How does a binder grip a surface where exposed tryptophans, prolines and small nonpolar side chains lie among charged and polar groups? That is the problem at this site on a YCII-related domain-containing protein from Actinomycetes. The binder is a nanobody, numbered sequentially along its chain rather than by an antibody scheme. All structures and binding outcomes here come from computation, and none from measurement.

Target: MRYCLLMHYQEGTEVGLTEEDMAPAMAAFQQYADDLSAAGVLIDTEVLESVVATTTVTAHSGTPEIQDGPFADTKEKLGGIFVIEVDNLDEALKWAQRNPANGWGWIEIRPVARTYAADRGWYNP

Starting nanobody: QLQLVESGGGLVQAGGSMRLSCAASRNIYLYEVGWHRQAPGKQRELVAKITARSAYYADSVKGRFTISRDNTKNTVYLQMNSLKVEDTAVYYCAAKVFGGTEEYWGQGTQVTVSS

Backbone model:
Amino acid sequence: MRYCLLMHYQEGTEVGLTEEDMAPAMAAFQQYADDLSAAGVLIDTEVLESVVATTTVTAHSGTPEIQDGPFADTKEKLGGIFVIEVDNLDEALKWAQRNPANGWGWIEIRPVARTYAADRGWYNP
Amino acid sequence: QLQLVESGGGLVQAGGSMRLSCAASRNIYLYEVGWHRQAPGKQRELVAKITARSAYYADSVKGRFTISRDNTKNTVYLQMNSLKVEDTAVYYCAAKVFGGTEEYWGQGTQVTVSS
């Protein structure tokens, strides 16, 4: 089964972090990603730019709209994602509990309903 | 590379109060920071710890001790109330990033509770 681990936290600039202050956390995330990869469960991971780099688009009103900034204004921001392939939620929970962002943020575990591959189309992972 | 300096220890009568400080050389927002203590002839034990989101207390100090932090001063405090002779120990500040392997320790501060 495939799960998204969604990391939510306050952005470093809001809490006065420099790059040097973040270096130990980056090392912990390097180890975490290496552990996931060595276990053969890591599908993908991305760390996002700040929400100020967000562009939001929609046409649900019947007219195309483009706006600077995120769709929702929240204290904790979506900062990154790990996509993992494990047997069940209990296994996903074990990995989520090891995620370094637990120390200062939240890890949301969302099962993947469908995934796309160019040679298969959409399928249940 | 993170340096921690404890202060605020000393002599206090049983039933009294004392506040310990742990000053960090850098922003500690990403760290879990804990107070540990070691009484003579005993193993070092965790007393309290704090993250950006929450605090934990050992059962022996729950309701008497409060851990807090001041992000503008990169400082973590341990407010110790209703002190007992059994609280006599060297108190150490320790910090690490969650999921990290490296733990940083201060040199300790003596707390002596007299009856």
């Amino acid at each position: 089964m495939r799960y998204c681990l969604l990391m939510h936290y306050q952005e470093g600039t809001e809490v006065g972090l420099t790059e040097e202050d973040m270096a130990p956390a980056m090392a912990a995330f390097q180890q975490y990603a290496d552990d996931l990869s060595a276990a053969g469960v890591l599908i993908d991971t991305e760390v996002l730019e700040s929400v100020v780099a967000t562009t939001t688009v929609t046409a649900h009103s019947g007219t195309p709209e483009i706006q600077d900034g995120p769709f929702a204004d929240t204290k904790e921001k979506l900062g990154g994602i790990f996509v993992i392939e494990v047997d069940n939620l209990d296994e996903a929970l074990k990995w989520a509990q090891r995620n370094p962002a637990n120390g200062w943020g939240w890890i949301e575990i969302r099962p993947v309903a469908r995934t796309y591959a160019a040679d298969r189309g959409w399928y249940n992972p | 590379q993170l340096q921690l300096v404890e202060s605020g220890g000393g002599l206090v009568q049983a039933g009294g109060s004392m506040r310990l400080s742990c000053a960090a050389s850098r922003n500690i927002y990403l760290y879990e920071v804990g107070w540990h203590r070691q009484a003579p002839g005993k193993q070092r034990e965790l007393v309290a710890k704090i993250t950006a989101r929450s605090a934990y207390y050992a059962d022996s100090v729950k309701g008497r001790f409060t851990i807090s932090r001041d992000n503008t001063k990169n400082t973590v405090y341990l407010q110790m109330n209703s002190l007992k002779v059994e609280d006599t120990a060297v108190y150490y500040c320790a910090a690490k990033v969650f999921g990290g392997t490296e733990e940083y320790w201060g040199q300790g501060t003596q707390v002596t509770v007299s009856s």

Each design is made from, and compared with, the template, meaning the best design so far.

## A52S, R53V and F98I

In the binder's CDR2, A52 touches target W104, while R53 lies along W104, G105 and W106 and hydrogen-bonds to the G105 backbone. In CDR3, F98 meets target N99, P100, N102 and G103. What do A52S, R53V and F98I do together?

Predicted affinity increases, and this design becomes the template. S52 keeps W104 and adds a backbone-to-backbone hydrogen bond with G103, V53 rests against both tryptophans, and I98 retains P100 and N102. Compact side chains may let the loops sit closer, but no single mutation can be credited.

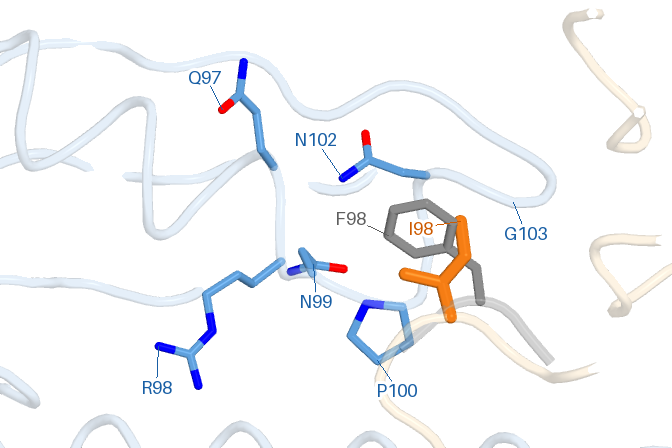
F98I near target P100 and N102, with the old side chain gray, the new one orange and target residues blue. Here and below, any dashes link polar atoms that lie close in one sampled model; a bond that most other predictions lack is treated as absent in the text.

## V97W

V97 in CDR3 rests on P24 and A25 of a target helix. How does V97W fare?

Predicted binding is reduced, so valine stays. W97 also reaches target A28, but binder L30 loses target M22, and T51 and S52 lose their links to target G103. The bulky ring probably shifts the binder away from these contacts.

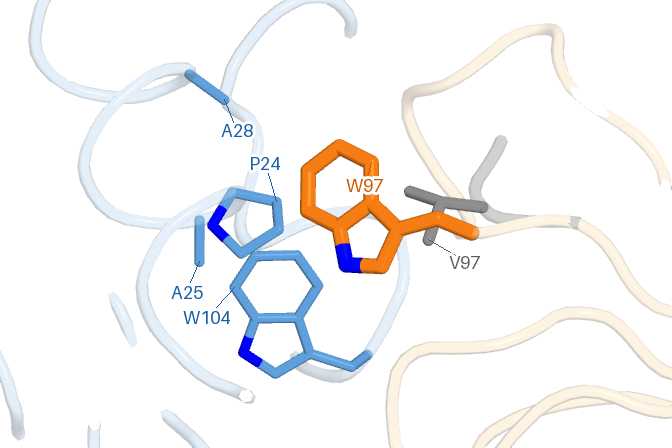
V97W beside target P24, A25 and A28, with the old binder laid onto the new pose.

## L30V

What follows from L30V in CDR1, where the leucine touches target L17, M22 and W104?

Predicted binding improves, and V30 is carried forward. It keeps M22 and W104 and trades L17 for A25. Binder Y31 gains target P24, V97 gains A28, and N27 moves from L17 to D21, while R26 loses E20 and a salt bridge with D21. The shorter side chain seems to let the binder settle against the helix.

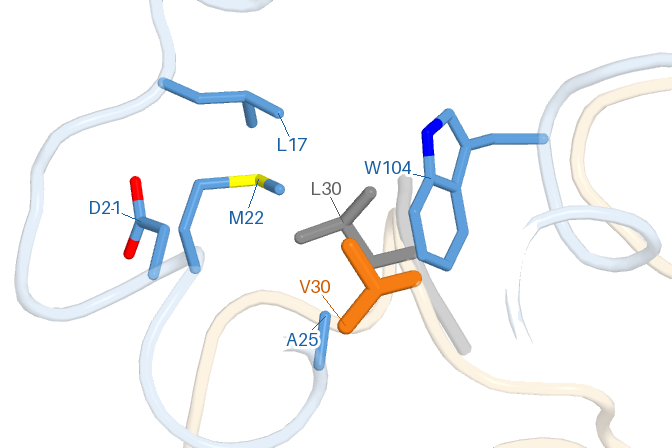
L30V among target L17, M22, A25 and W104.

## G99Y

G99 in CDR3 only grazes target Q31 and R98. What is the effect of G99Y?

There is an increase in predicted affinity, and Y99 joins the template. It packs against target Q31, Y32, D35, R98 and P100 and hydrogen-bonds to D35, although binder T101 loses Q31. The ring likely fills unused space between helices while offering the carboxylate a hydroxyl.

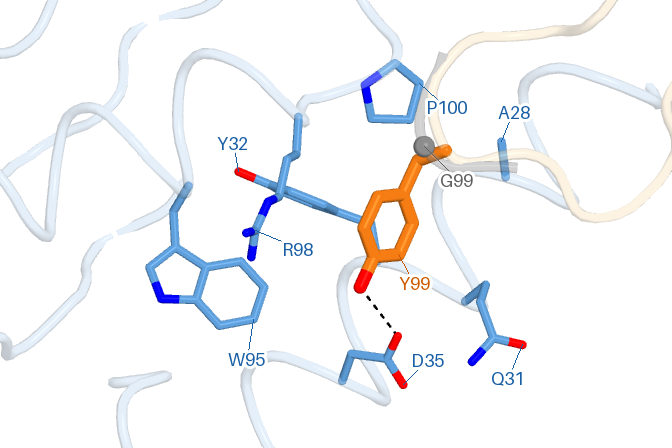
G99Y with target Q31, Y32, D35, R98 and P100.

## Y31F

Y31 in CDR1 leans on target P24. What happens when Y31F removes its hydroxyl?

Predicted binding is essentially unchanged, and the template keeps tyrosine. F31 also lies against P24, suggesting that the ring supplies this contact.

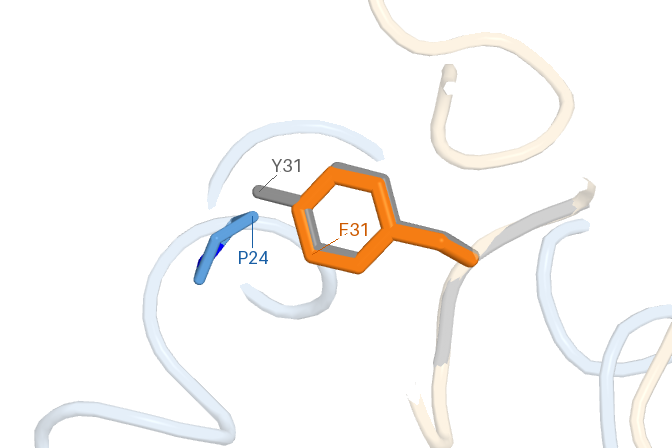
Y31F next to target P24.

## Y29K, V53T and G100A

Binder Y29, in CDR1, contacts target V15, L17 and W104. V53 covers target W104, G105 and W106, and G100 in CDR3 skims target A28. How do Y29K, V53T and G100A combine?

Predicted affinity decreases sharply, and none is kept. K29 holds V15 and L17 but loses W104, while T53 and A100 preserve the earlier contacts. Lost aromatic packing is a plausible cause, though the other mutations may contribute.

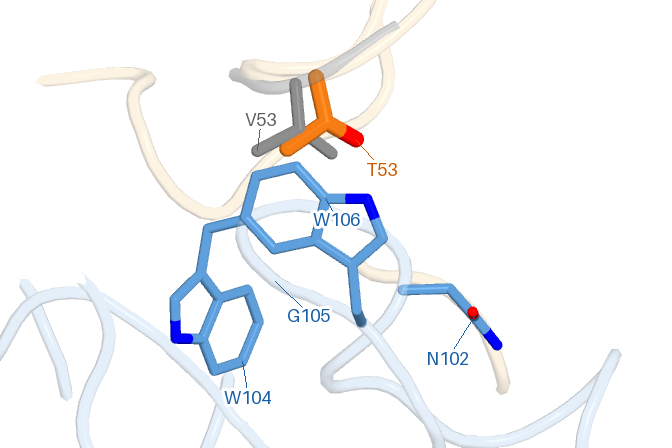
V53T beside target W104, G105 and W106.

## I98Y

In the template, binder I98 sits against target R98, P100 and N102. What does I98Y bring?

It greatly reduces predicted binding and is discarded. Y98 touches the same residues, and binder Y99 even gains a hydrogen bond to target R98. The contacts do not explain the drop, though a flat ring may fit less well than a branched chain.

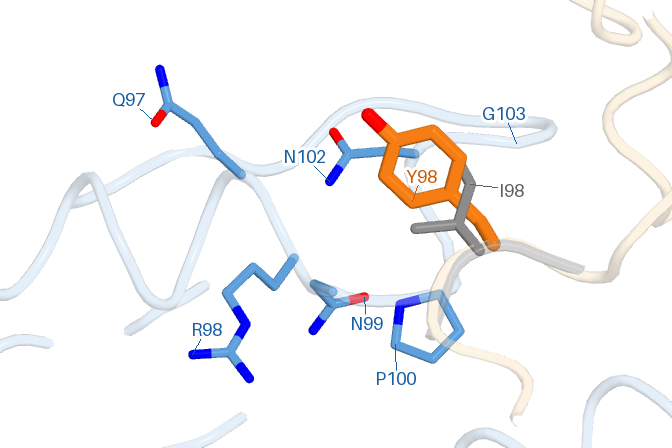
I98Y with target R98, P100 and N102.

## V30L, I98Y and Y99G

Binder V30 touches target M22, A25 and W104, I98 meets R98, P100 and N102, and Y99 occupies the site around D35. What comes of V30L, I98Y and Y99G?

A large decrease in predicted affinity leaves the template as it is. L30 swaps target A25 for L17, Y98 swaps R98 for G103, and G99 gives up the tyrosine's packing and hydrogen bond. Each new residue is the less favored one in a single-mutation comparison, so all three probably contribute.

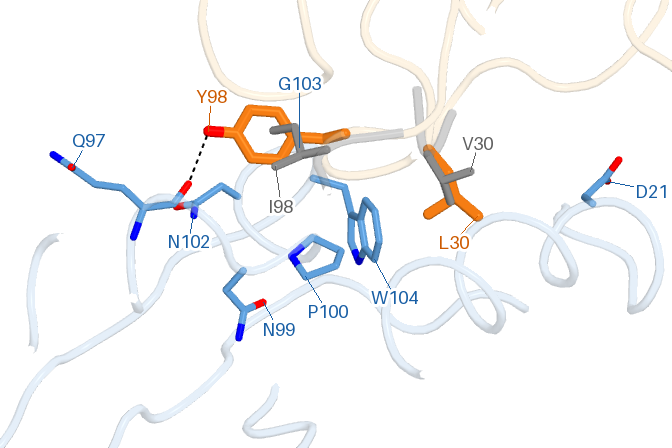
I98Y and V30L near target D21, P100, N102, G103 and W104.

## Y29L

What if Y29L puts an aliphatic side chain where the binder's ring meets target V15, L17 and W104?

Predicted binding is much reduced, so Y29 remains. L29 keeps V15 and L17, but both it and binder V53 lose W104. Hydrophobicity alone appears insufficient, perhaps because reaching the tryptophan takes a ring.

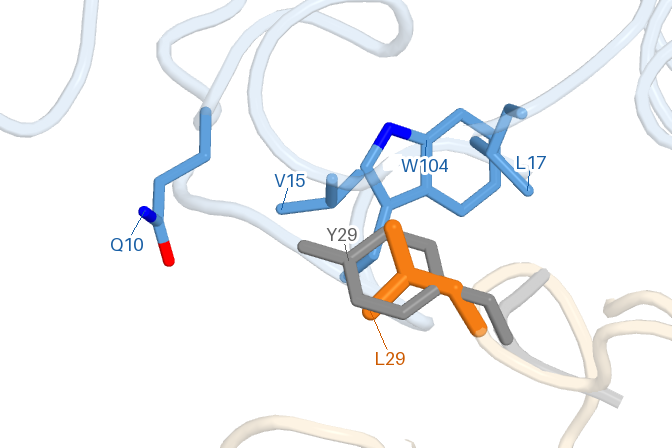
Y29L among target V15, L17 and W104.

## Y99D

Binder Y99 packs against target Q31, Y32, R98 and P100 and hydrogen-bonds to D35. How does the site respond to Y99D?

Predicted affinity decreases, and the mutation is dropped. D99 contacts R98 and forms a salt bridge with it, but loses the other packing and brings negative charge close to D35. The ion pair apparently cannot repay those costs.

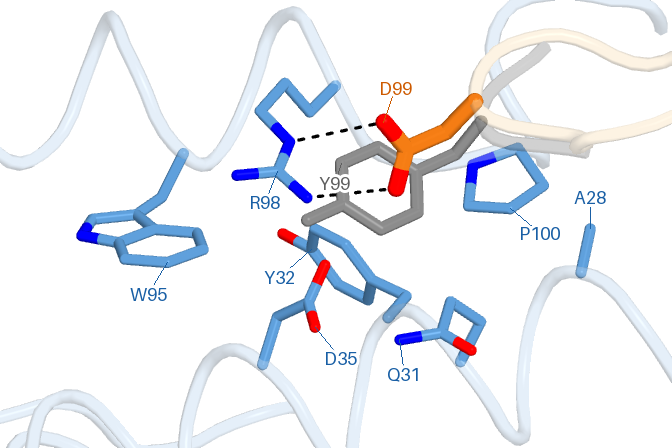
Y99D with target Q31, Y32, D35 and R98.

## V30I, S52Y and V53Y

Binder V30, S52 and V53 all touch target W104, with V30 also on M22 and A25, S52 bonded to G103, and V53 on G105 and W106. What results from V30I, S52Y and V53Y?

Predicted binding is reduced, and the template stands. Y52 and Y53 add hydrogen bonds to target Q10 and E76 respectively, and I30 exchanges M22 for P24. However, binder Y31 loses P24 and V97 loses A28. The added bulk may disturb the fit along the helix, though the cause cannot be traced to one mutation.

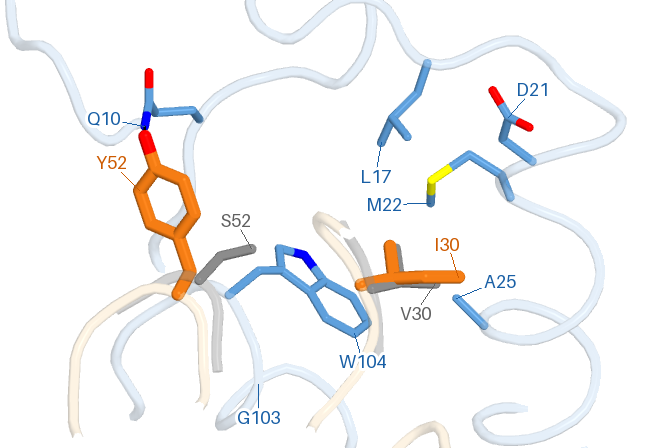
V30I and S52Y near target Q10, M22, A25, G103 and W104.

## V30I, I98Y and Y99G

With binder V30 on target M22, A25 and W104, I98 beside P100, and Y99 bonded to D35, what do V30I, I98Y and Y99G produce?

Predicted affinity decreases steeply, so none carries forward. I30 keeps the valine's partners and Y98 hydrogen-bonds to the backbone of target Q97, but G99 merely brushes R98. The two CDR3 mutations could account for the loss, leaving the effect of I30 uncertain.

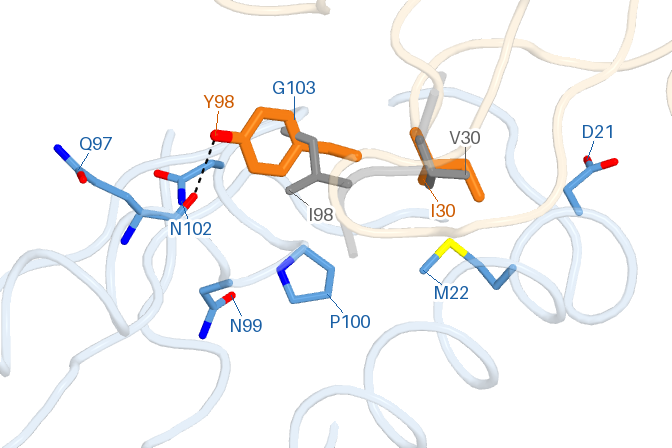
I98Y and V30I with target M22, Q97, P100 and N102.

## I98H

How does I98H, a smaller and more polar ring, do where the binder's isoleucine meets target R98, P100 and N102?

Predicted binding is strongly reduced, and I98 is retained. H98 keeps P100 and N102 and hydrogen-bonds to the target's Q97 backbone, but loses R98. Together with I98Y, this suggests that aliphatic fit matters more here than an added polar bond.

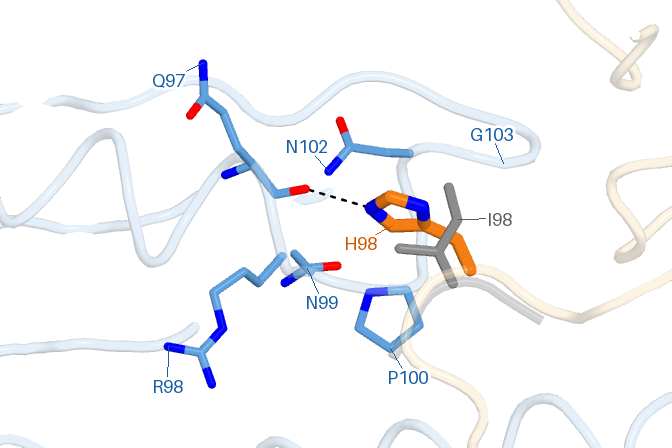
I98H beside target Q97, R98, P100 and N102.

## Y29G

Y29G removes the binder side chain that lies on target V15, L17 and W104. What is the result?

Predicted affinity decreases, and tyrosine stays. G29 makes only glancing contact with target L17, G103 and W104, again pointing to lost ring packing. The contacts leave unclear why glycine costs less than leucine.

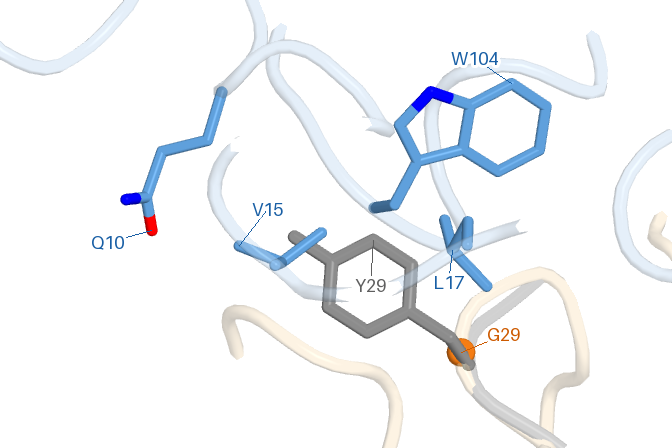
Y29G with target V15, L17 and W104.

## V53S

Binder V53 spans target W104, G105 and W106. What changes with V53S?

Predicted binding is reduced, so the template keeps valine. S53 touches only W106. A small polar side chain probably covers the two tryptophans less well than valine's methyl groups do.

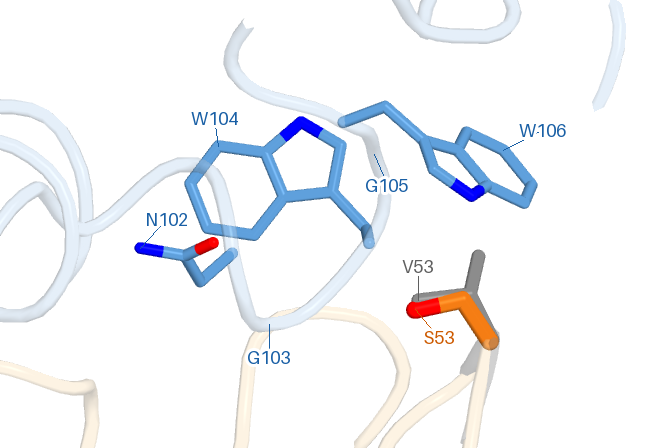
V53S next to target W104, G105 and W106.

## Y99V

Binder Y99 reaches from target R98 and P100 across to Q31, Y32 and D35. Where does Y99V lead?

It leads to a large decrease in predicted affinity and is not kept. V99 touches target R98, N99 and P100 but no longer reaches the helix bearing D35. Like glycine and aspartate, it seems too short to pack across this space.

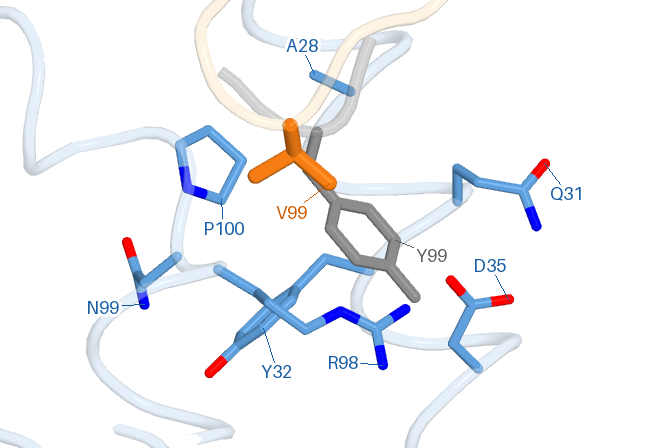
Y99V among target Y32, D35, R98, N99 and P100.

## What does this target want from a binder?

The best design is the template formed by G99Y, carrying L30V, A52S, R53V, F98I and G99Y. Its predicted binding is greatly improved over the start, and its interface is modelled with confidence.

Final nanobody: QLQLVESGGGLVQAGGSMRLSCAASRNIYVYEVGWHRQAPGKQRELVAKITSVSAYYADSVKGRFTISRDNTKNTVYLQMNSLKVEDTAVYYCAAKVIYGTEEYWGQGTQVTVSS

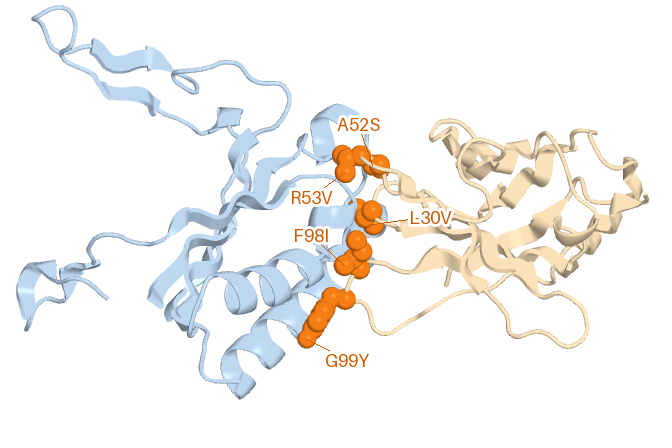
The final complex, with the target pale blue, the binder pale orange and side chains that differ from the start as orange spheres.

The predictions favor surrounding target W104 with an aromatic ring at binder position 29 and compact nonpolar side chains at 30 and 53. Binder S52 adds a backbone hydrogen bond to target G103, though its own contribution is never isolated. Against target P24, either tyrosine or phenylalanine serves at binder position 31.

In CDR3, they favor valine at 97, isoleucine at 98 against target P100 and N102, and tyrosine at 99 to span the helices and bond to target D35.

They disfavor tryptophan at 97, polar rings at 98, serine at 53, loss of the ring at 29, and short or acidic side chains at 99. In these models, an added hydrogen bond or salt bridge does not rescue a design that gives up well-fitted packing.